Changing a minibinder against a Fusobacterium YchJ-like domain

The target was the YchJ-like middle NTF2-like domain-containing protein from Fusobacterium.

Target sequence: MSNPKTALELMKARYEAYTKGNIEFIKNTHDPKTAKGIDWKEAEEWSKNSKWLGLEIVETIAGTQFDKEGIVEFKARYVDLISGEEVVHHERSYFVKKGRHWYYKGWLPIK

Starting binder, 92 residues: SELEAFKDDDEDFNDDFESFEEVAEDVHALAKKGKLTKKQLAAHYKQYDDFLKSAAKLLKRLKKVGSKAPNPEKIIKNVFKKLEIAGKLVKV

Here is the predicted structure of the unmutated complex.
């Protein structure tokens, strides 16, 4: 999938990028207005030091090819290879479309 | 600053044109297939309106920034070129 047309497609592509250690894709698909302060080297280490077990989509709100905003709630499971612990990353992610491209903007409270 | 706001307005204008253009492509394809919904058509017109507002905002900003704007003649030409393209694309 070359250019995600929906928020959900982008979220899935970002998950896949994390499973492959492709932090450049993560960086390039993050809204620069909210990317300040992110330690991309630490993100790469997290990605590579995790055995990714799968992705569950809990909910999507808007984020279609006709929208400019979308929300994707998901659970990503992984084993932390340093500790051996299984972790569930549960996030309600907010996405925005600028031009022809979707960007991750940040997270929202889980309710 | 006025120059930072100008850069933002120019970026927003180009983003809005690209988003409008992409949605218009999808809308025309759906219309050709007889599958265009009223909601999708409304989204198309909303994006055209967003684009028109971004164009107006950029031109107003350009007037305010004046000679400090980088390549103002090129920017004006680009705005009117894209207004013409958008006016043709908005028709379904």
């Amino acid at each position: 999938m070359s250019n995600p047309k929906t928020a959900l497609e982008l979220m899935k592509a970002r998950y896949e990028a994390y499973t492959k250690g492709n932090i450049e894709f993560i960086k390039n698909t993050h809204d620069p207005k909210t990317a300040k302060g992110i330690d991309w080297k630490e993100a790469e280490e997290w990605s590579k030091n995790s055995k990714w077990l799968g992705l569950e989509i809990v909910e999507t709100i808007a984020g279609t090819q006709f929208d400019k905003e979308g929300i994707v709630e998901f659970k990503a499971r992984y084993v932390d290879l340093i500790s051996g612990e299984e972790v569930v990353h549960h996030e309600r992610s907010y996405f925005v479309k600028k031009g022809r491209h979707w960007y991750y903007k940040g997270w929202l409270p889980i309710k | 600053s006025e120059l930072e706001a100008f850069k933002d307005d120019d970026e927003d204008f180009n983003d809005d044109f690209e988003s409008f253009e992409e949605v218009a492509e999808d809308v025309h394809a759906l219309a050709k297939k007889g599958k265009l919904t009223k909601k999708q058509l409304a989204a198309h017109y909303k994006q055209y309106d967003d684009f028109l507002k971004s164009a107006a905002k950029l031109l107003k900003r350009l007037k305010k920034v004046g000679s400090k704007a980088p390549n103002p003649e090129k920017i004006i030409k680009n705005v009117f070129k894209k207004l013409e393209i958008a006016g043709k694309l908005v028709k379904v």

Every structure and every effect on binding described here was computed by prediction, and none was measured.

Step 1. With a change of D to N at position 15, the binder was predicted to hold the target far more weakly. D15, in the binder's first helix, had rested against the target's K98 and made a main-chain hydrogen bond with its G99. Asparagine keeps the shape but drops the negative charge, which could matter beside a lysine, although D15 had no salt bridge to lose. The variant could not be placed reliably on the target, so the cause stayed open, and the starting design remained the running best.

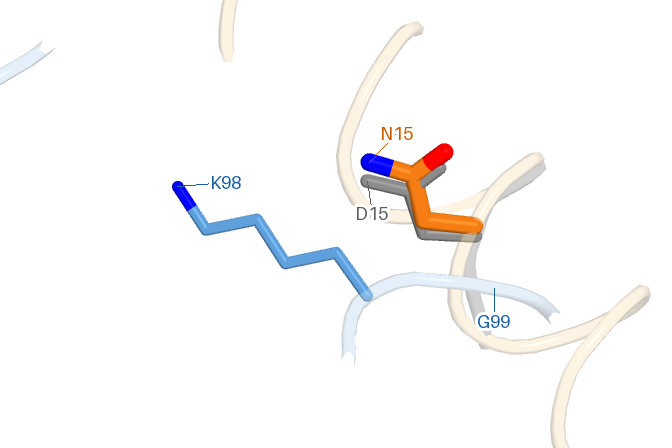
D to N at position 15 near the target's K98 and G99, overlaid on the earlier pose, with the old side chain gray, the new one orange and target residues blue. Throughout, dashed lines are the polar contacts of just the one model drawn; the discussion ignores those that don't recur across predictions.

Step 2. Carrying D to N at position 15 together with P to E at position 72, the binder formed a far weaker predicted interaction than the running best. P72 lay in the third helix and had no consistent contact with the target. Again no dependable arrangement of the complex emerged. The asparagine alone had already done this, so all I could say of E72 was that it brought no rescue.

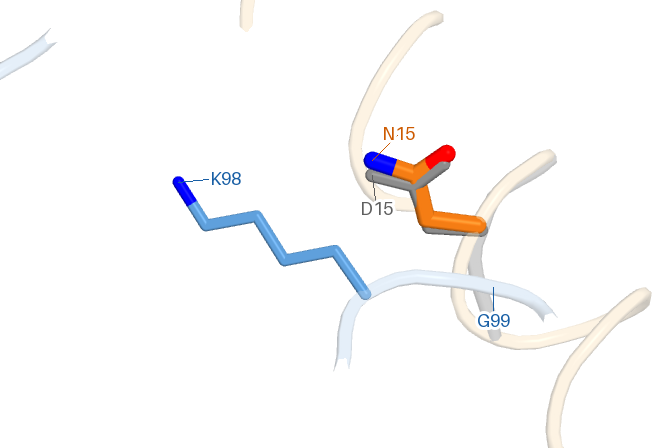
D to N at position 15, overlaid on the earlier pose, with the target's K98 and G99.

Step 3. My reading of the prediction was that V to I at position 23 weakened binding. The binder's V23 lay against F66, an aromatic residue in a target loop. Isoleucine is just as suitable chemically but one carbon larger, and with it the binding position became uncertain. I suspected that there was little spare room beside the ring. The valine stayed.

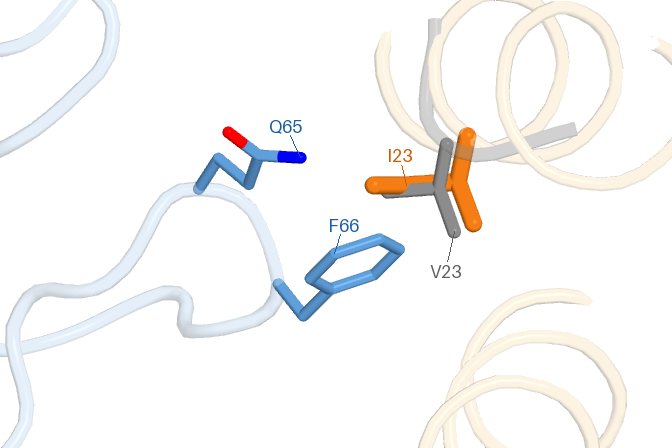
V to I at position 23, with the target's Q65 and F66.

Step 4. When L to Y at position 30 was introduced, the computed verdict for binding was severe impairment. L30, two turns along the helix from V23, also touched the target's F66. A tyrosine can in principle stack with phenylalanine, but it is longer and more rigid than leucine and ends in a polar hydroxyl. It may simply not have fitted, though the modelled complex was too uncertain to show that. The change was dropped.

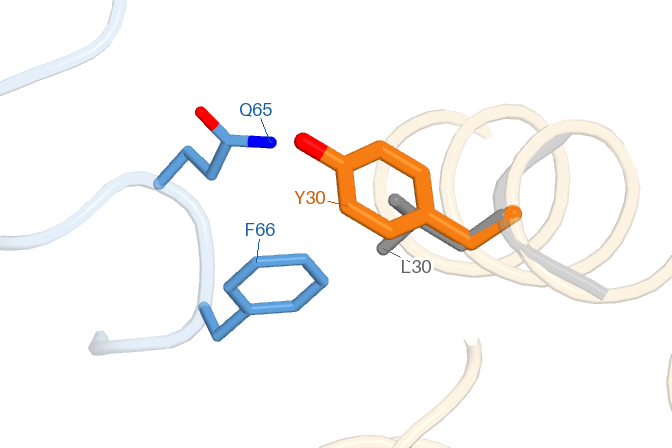
L to Y at position 30, overlaid on the earlier pose, with the target's Q65 and F66.

Step 5. With S to H at position 19, the predicted hold on the target was much weaker. The binder's S19 had sat against the target's G99. Because glycine has no side chain, a helix can come right up to its backbone, and an imidazole ring would plausibly obstruct so close an approach. The variant found no convincing position on the target, and the serine was kept.

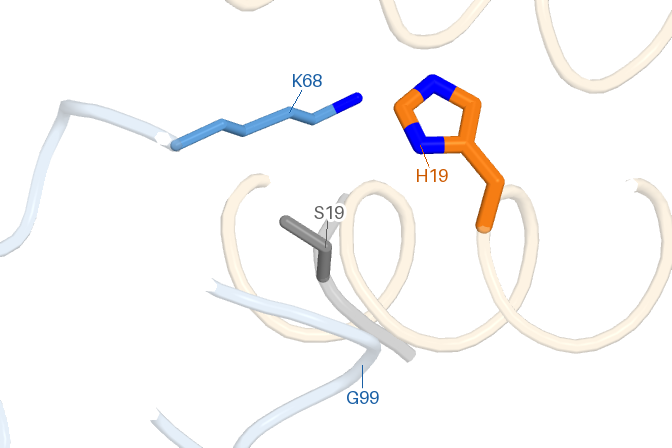
S to H at position 19, overlaid on the earlier pose, with the target's K68 and G99.

Step 6. Carrying E to L at position 21, the binder formed a stronger predicted interaction than the running best. E21, in the first helix, had made a salt bridge with the target's R100, which the leucine only grazed. The binder's E18, one turn earlier, now took up a salt bridge with that arginine, while D15 lost its main-chain hydrogen bond to the target's G99. Perhaps R100 was better placed pairing with E18, or leucine's preference for helices helped, but the contacts did not settle it. This design became the running best.

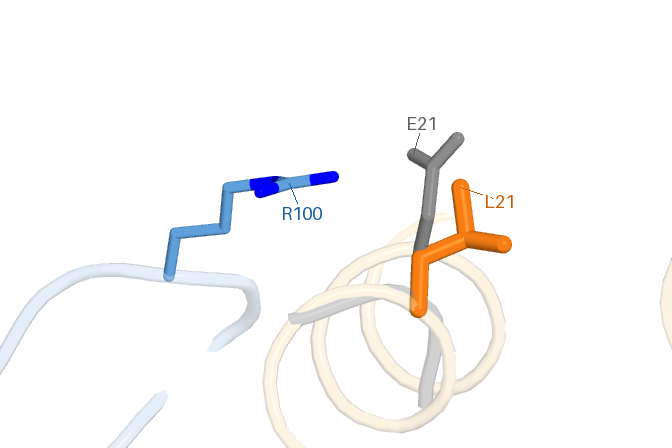
E to L at position 21, with the target's R100.

Step 7. I read the prediction for E to D at position 22 as a large weakening of binding. In the running best, the binder's E22 made salt bridges with the target's K5 and K97 and lay along R100. The shorter aspartate paired with K97 and R100 but no longer with K5, and the whole binder shifted. Its D15 came away from the target's G99, and its D26 lost a hydrogen bond to Q65. The charge was unchanged, so I inferred that glutamate's reach mattered, and E22 stayed.

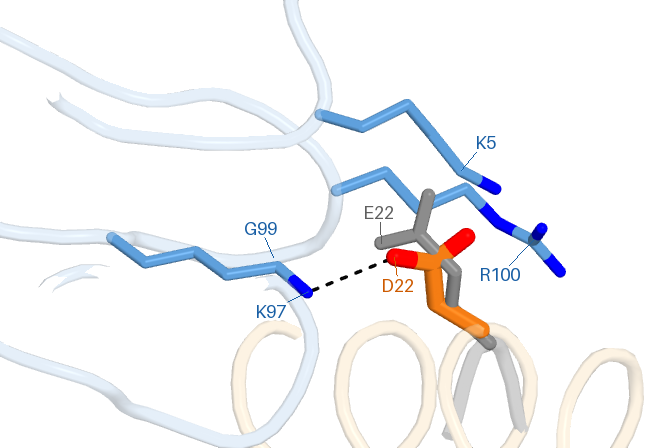
E to D at position 22, with the target's K5, K97, G99 and R100.

Step 8. When D to N at position 26 was introduced, the predicted verdict was a large impairment of binding. The binder's D26 had hydrogen-bonded to the target's Q65 and touched F66, and in the starting design it had also paired with K5. An amide can still form hydrogen bonds, but it cannot offset a lysine's charge, and it puts a donor where there was an acceptor. Either difference might explain why no trustworthy complex was found. The aspartate remained.

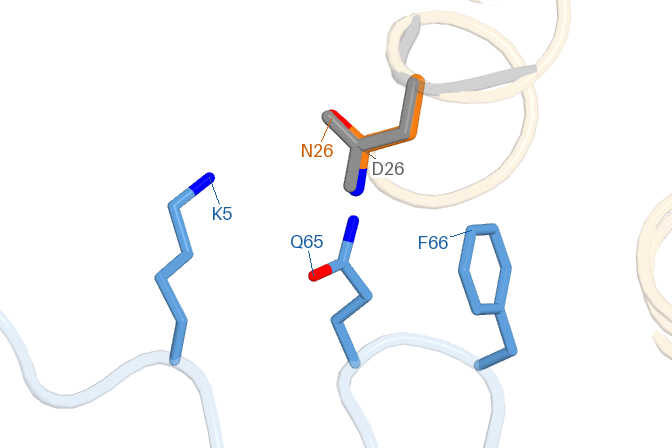
D to N at position 26, overlaid on the earlier pose, with the target's K5, Q65 and F66.

Step 9. With E to R at position 18 and A to P at position 43, the target was expected to be held far more weakly. The binder's E18 had touched the target's G99 and paired with R100, so the new arginine set like charges together. A43 had only brushed the target's F66, but a proline there risked distorting the binder's second helix. The binder's placement became unreliable, and either change could have been responsible. Neither was kept.

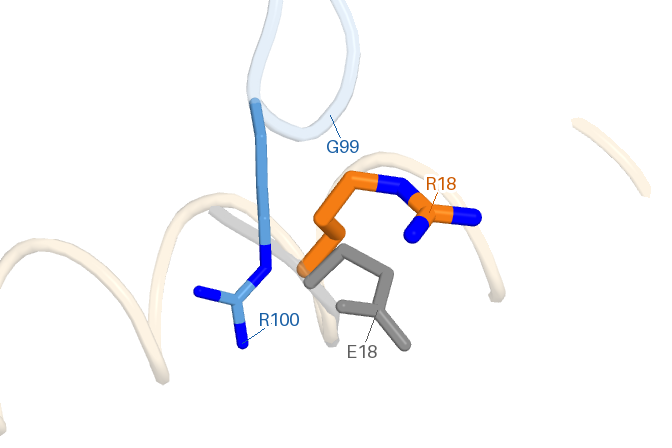
E to R at position 18, overlaid on the earlier pose, with the target's G99 and R100.

Step 10. Carrying E to Q at position 22 and L to V at position 30, the binder made a much weaker predicted interaction than the running best. Glutamine had the length of E22 without the charge needed for salt bridges to the target's K5 and K97. Valine, shorter than L30, might have fallen short of the target's F66. The model gave no firm geometry, and I could not separate the two effects. Both changes were discarded.

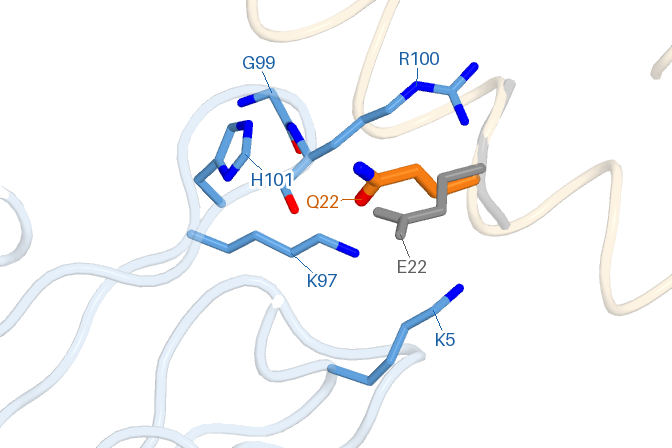
E to Q at position 22, overlaid on the earlier pose, with target residues including K5, K97 and R100.

Step 11. As I read the prediction, D to L at position 15 weakened binding. The leucine lay against the target's K98 and G99, just as the aspartate had, so the contacts did not explain the loss. A purely hydrophobic side chain may have been a poor match for a lysine and an exposed stretch of backbone. The running best was unchanged.

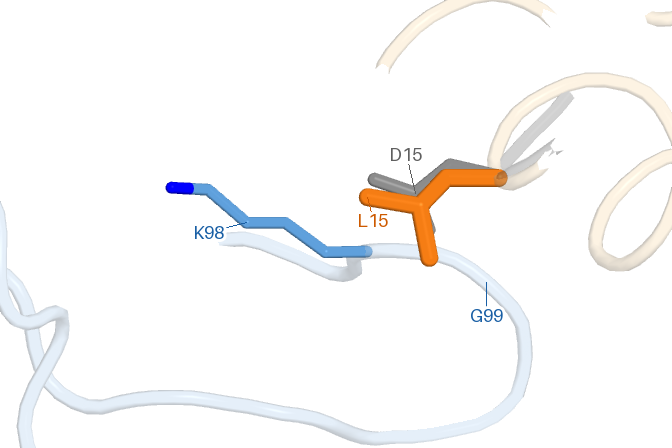
D to L at position 15, with the target's K98 and G99.

Step 12. When Q to V at position 40 and Q to N at position 47 were introduced, the computed verdict for binding was improvement. Both positions lay in the binder's second helix. V40 kept the contact that Q40 had made with the target's F66, now with a wholly nonpolar side chain suited to the ring. Q47 had leaned on the target's K68, whereas the shorter N47 hydrogen-bonded to the backbone of F66. Elsewhere, the binder's S19 exchanged simple contact with the target's G99 for a hydrogen bond to its backbone, and the binder's D50 settled against K68. I could not credit either change alone, and both went into the new running best.

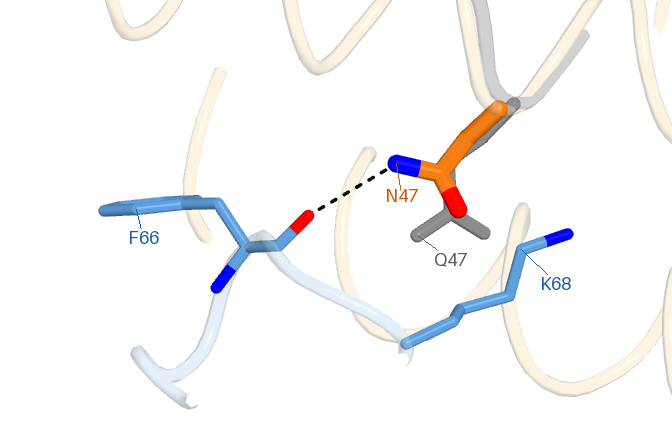
Q to N at position 47, with the target's F66 and K68.

Step 13. With V to I at position 23, now on this background, the predicted hold on the target was far weaker. V23 had still been in contact with the target's F66, and the isoleucine again left the binder without a well-defined position. Seeing this on two backgrounds strengthened my suspicion that the space was sized for valine, which was retained.

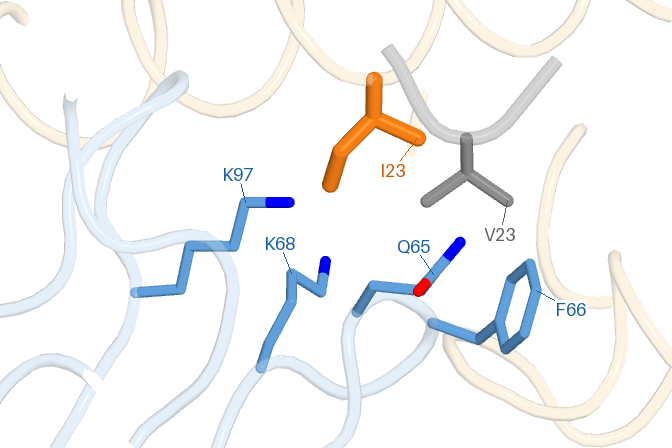
V to I at position 23, overlaid on the earlier pose, with the target's Q65, F66, K68 and K97.

Step 14. Carrying V to W at position 23 and A to K at position 43, the binder formed a far weaker modelled interaction than the running best. Tryptophan put a much larger group where even isoleucine had fared poorly against the target's F66. Lysine replaced an alanine at the fringe of the same ring and brought positive charge toward an already basic surface. Crowding and repulsion were both plausible, but there was no reliable complex to inspect, and both changes were dropped.

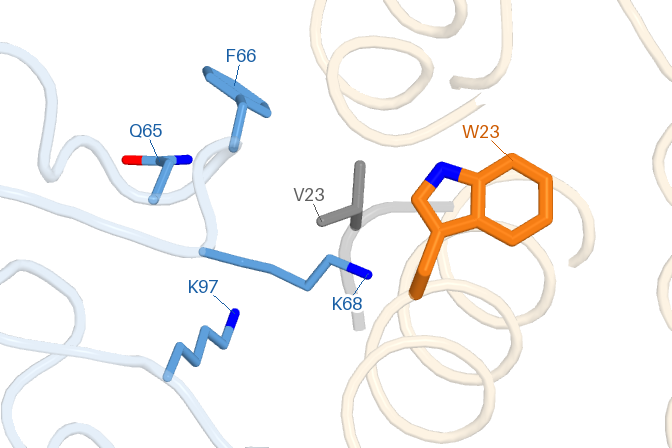
V to W at position 23, overlaid on the earlier pose, with the target's Q65, F66, K68 and K97.

Step 15. I took from the prediction that E to Q at position 25 left binding about the same. The binder's E25 had made a salt bridge with the target's R100, and the glutamine made no lasting contact with the target, while the binder's A43 came into fuller contact with F66. The salt bridge seemed dispensable, perhaps because the binder's E18 was also available to R100. The running best kept E25.

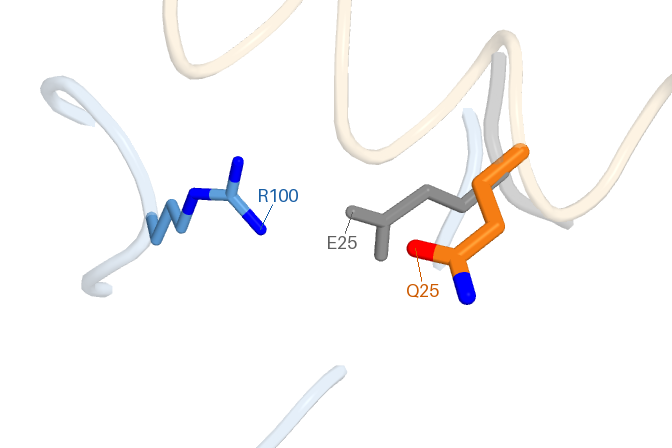
E to Q at position 25, with the target's R100.

Step 16. When D to E at position 15 was introduced, the predicted verdict was a marked impairment of binding. Glutamate preserved the charge beside the target's K98 and G99 but added a methylene, and the binding position was no longer well determined. Charge alone was evidently not enough here, and the extra length may have been hard to accommodate so near the target's backbone. The change was not kept.

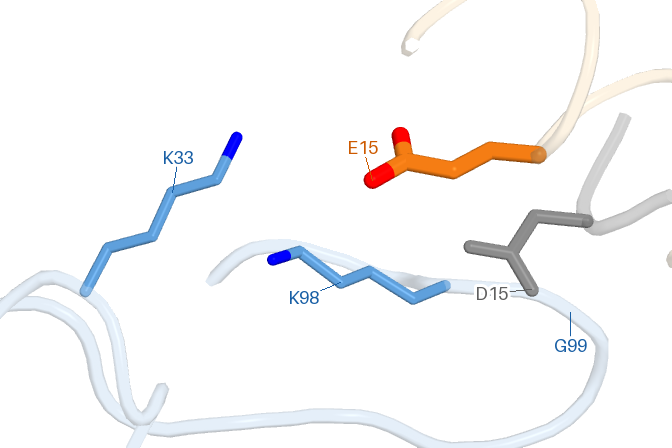
D to E at position 15, with the target's K33, K98 and G99.

Step 17. With D to N at position 15 and E to K at position 18, the target was predicted to be held much more weakly. The first change removed a negative charge beside the target's K98, and the second replaced the acidic partner of its R100 with a base. No credible complex resulted. Repulsion at position 18 would have fitted step 9 too, but this pair alone could not establish it. The running best stood.

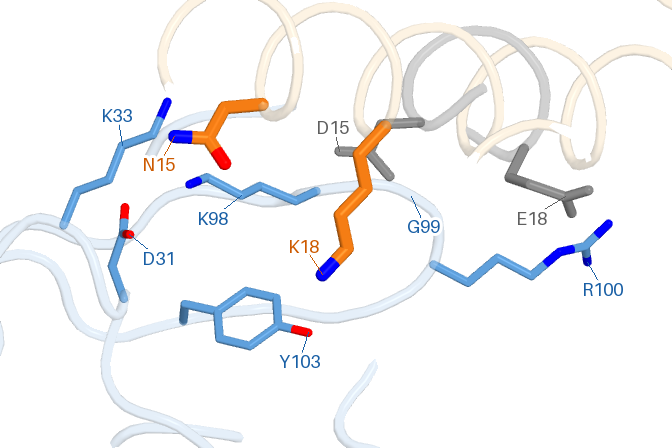
D to N at position 15 and E to K at position 18, overlaid on the earlier pose, with target residues including K98, G99 and R100.

Step 18. Carrying D to N at position 15 alone, the binder formed a stronger predicted interaction than the running best. N15 kept the contacts with the target's K98 and G99, and the main-chain hydrogen bond to G99, lost in step 6, returned. That bond does not involve the side chain, so asparagine presumably helped indirectly, by letting the backbone sit well. The result also pointed to the lysine at position 18 as the trouble in step 17. The same asparagine had fared very poorly in step 1, so its effect apparently depended on the intervening changes at positions 21, 40 and 47, in a way the contacts did not explain. It was kept.

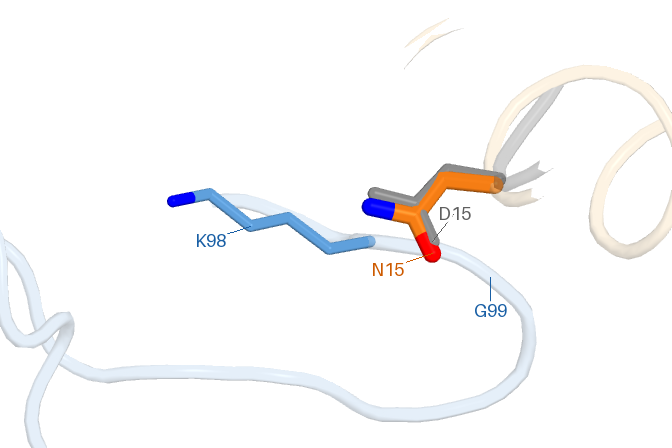
D to N at position 15, with the target's K98 and G99.

The design from step 18 was the best overall, with a confidently modelled interface and far better predicted binding than the start. It carried D to N at position 15, E to L at position 21, Q to V at position 40 and Q to N at position 47.

Final sequence: SELEAFKDDDEDFNNDFESFLEVAEDVHALAKKGKLTKKVLAAHYKNYDDFLKSAAKLLKRLKKVGSKAPNPEKIIKNVFKKLEIAGKLVKV

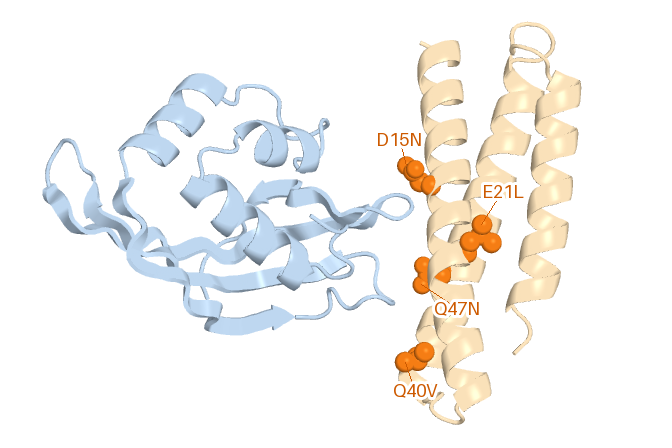
The whole final complex, with the target pale blue, the binder pale orange and the side chains that differ from the start shown as orange spheres.

For this target, the predictions favored a binder that surrounded F66 with modest aliphatic side chains, V23, L30 and V40, and offered N47 as a hydrogen-bond partner for its backbone, although V40 and N47 were only tried together. Against the target's G99 they favored compact polar residues, S19 and N15, the latter only once the other changes were in place. The target's basic residues were met by acids on the binder: E18 for R100, E22 for K97, D26 for K5 with a hydrogen bond to Q65, and D16 and D50 for K68, these last two never varied. The salt bridges to R100 from positions 21 and 25 each appeared expendable.

The predictions went against larger side chains at positions 19, 23 and 30, leucine or glutamate at 15, a shorter acid at 22 and a neutral amide at 26. They also disfavored a base at 18 and proline or lysine at 43, though these were seen only alongside other changes.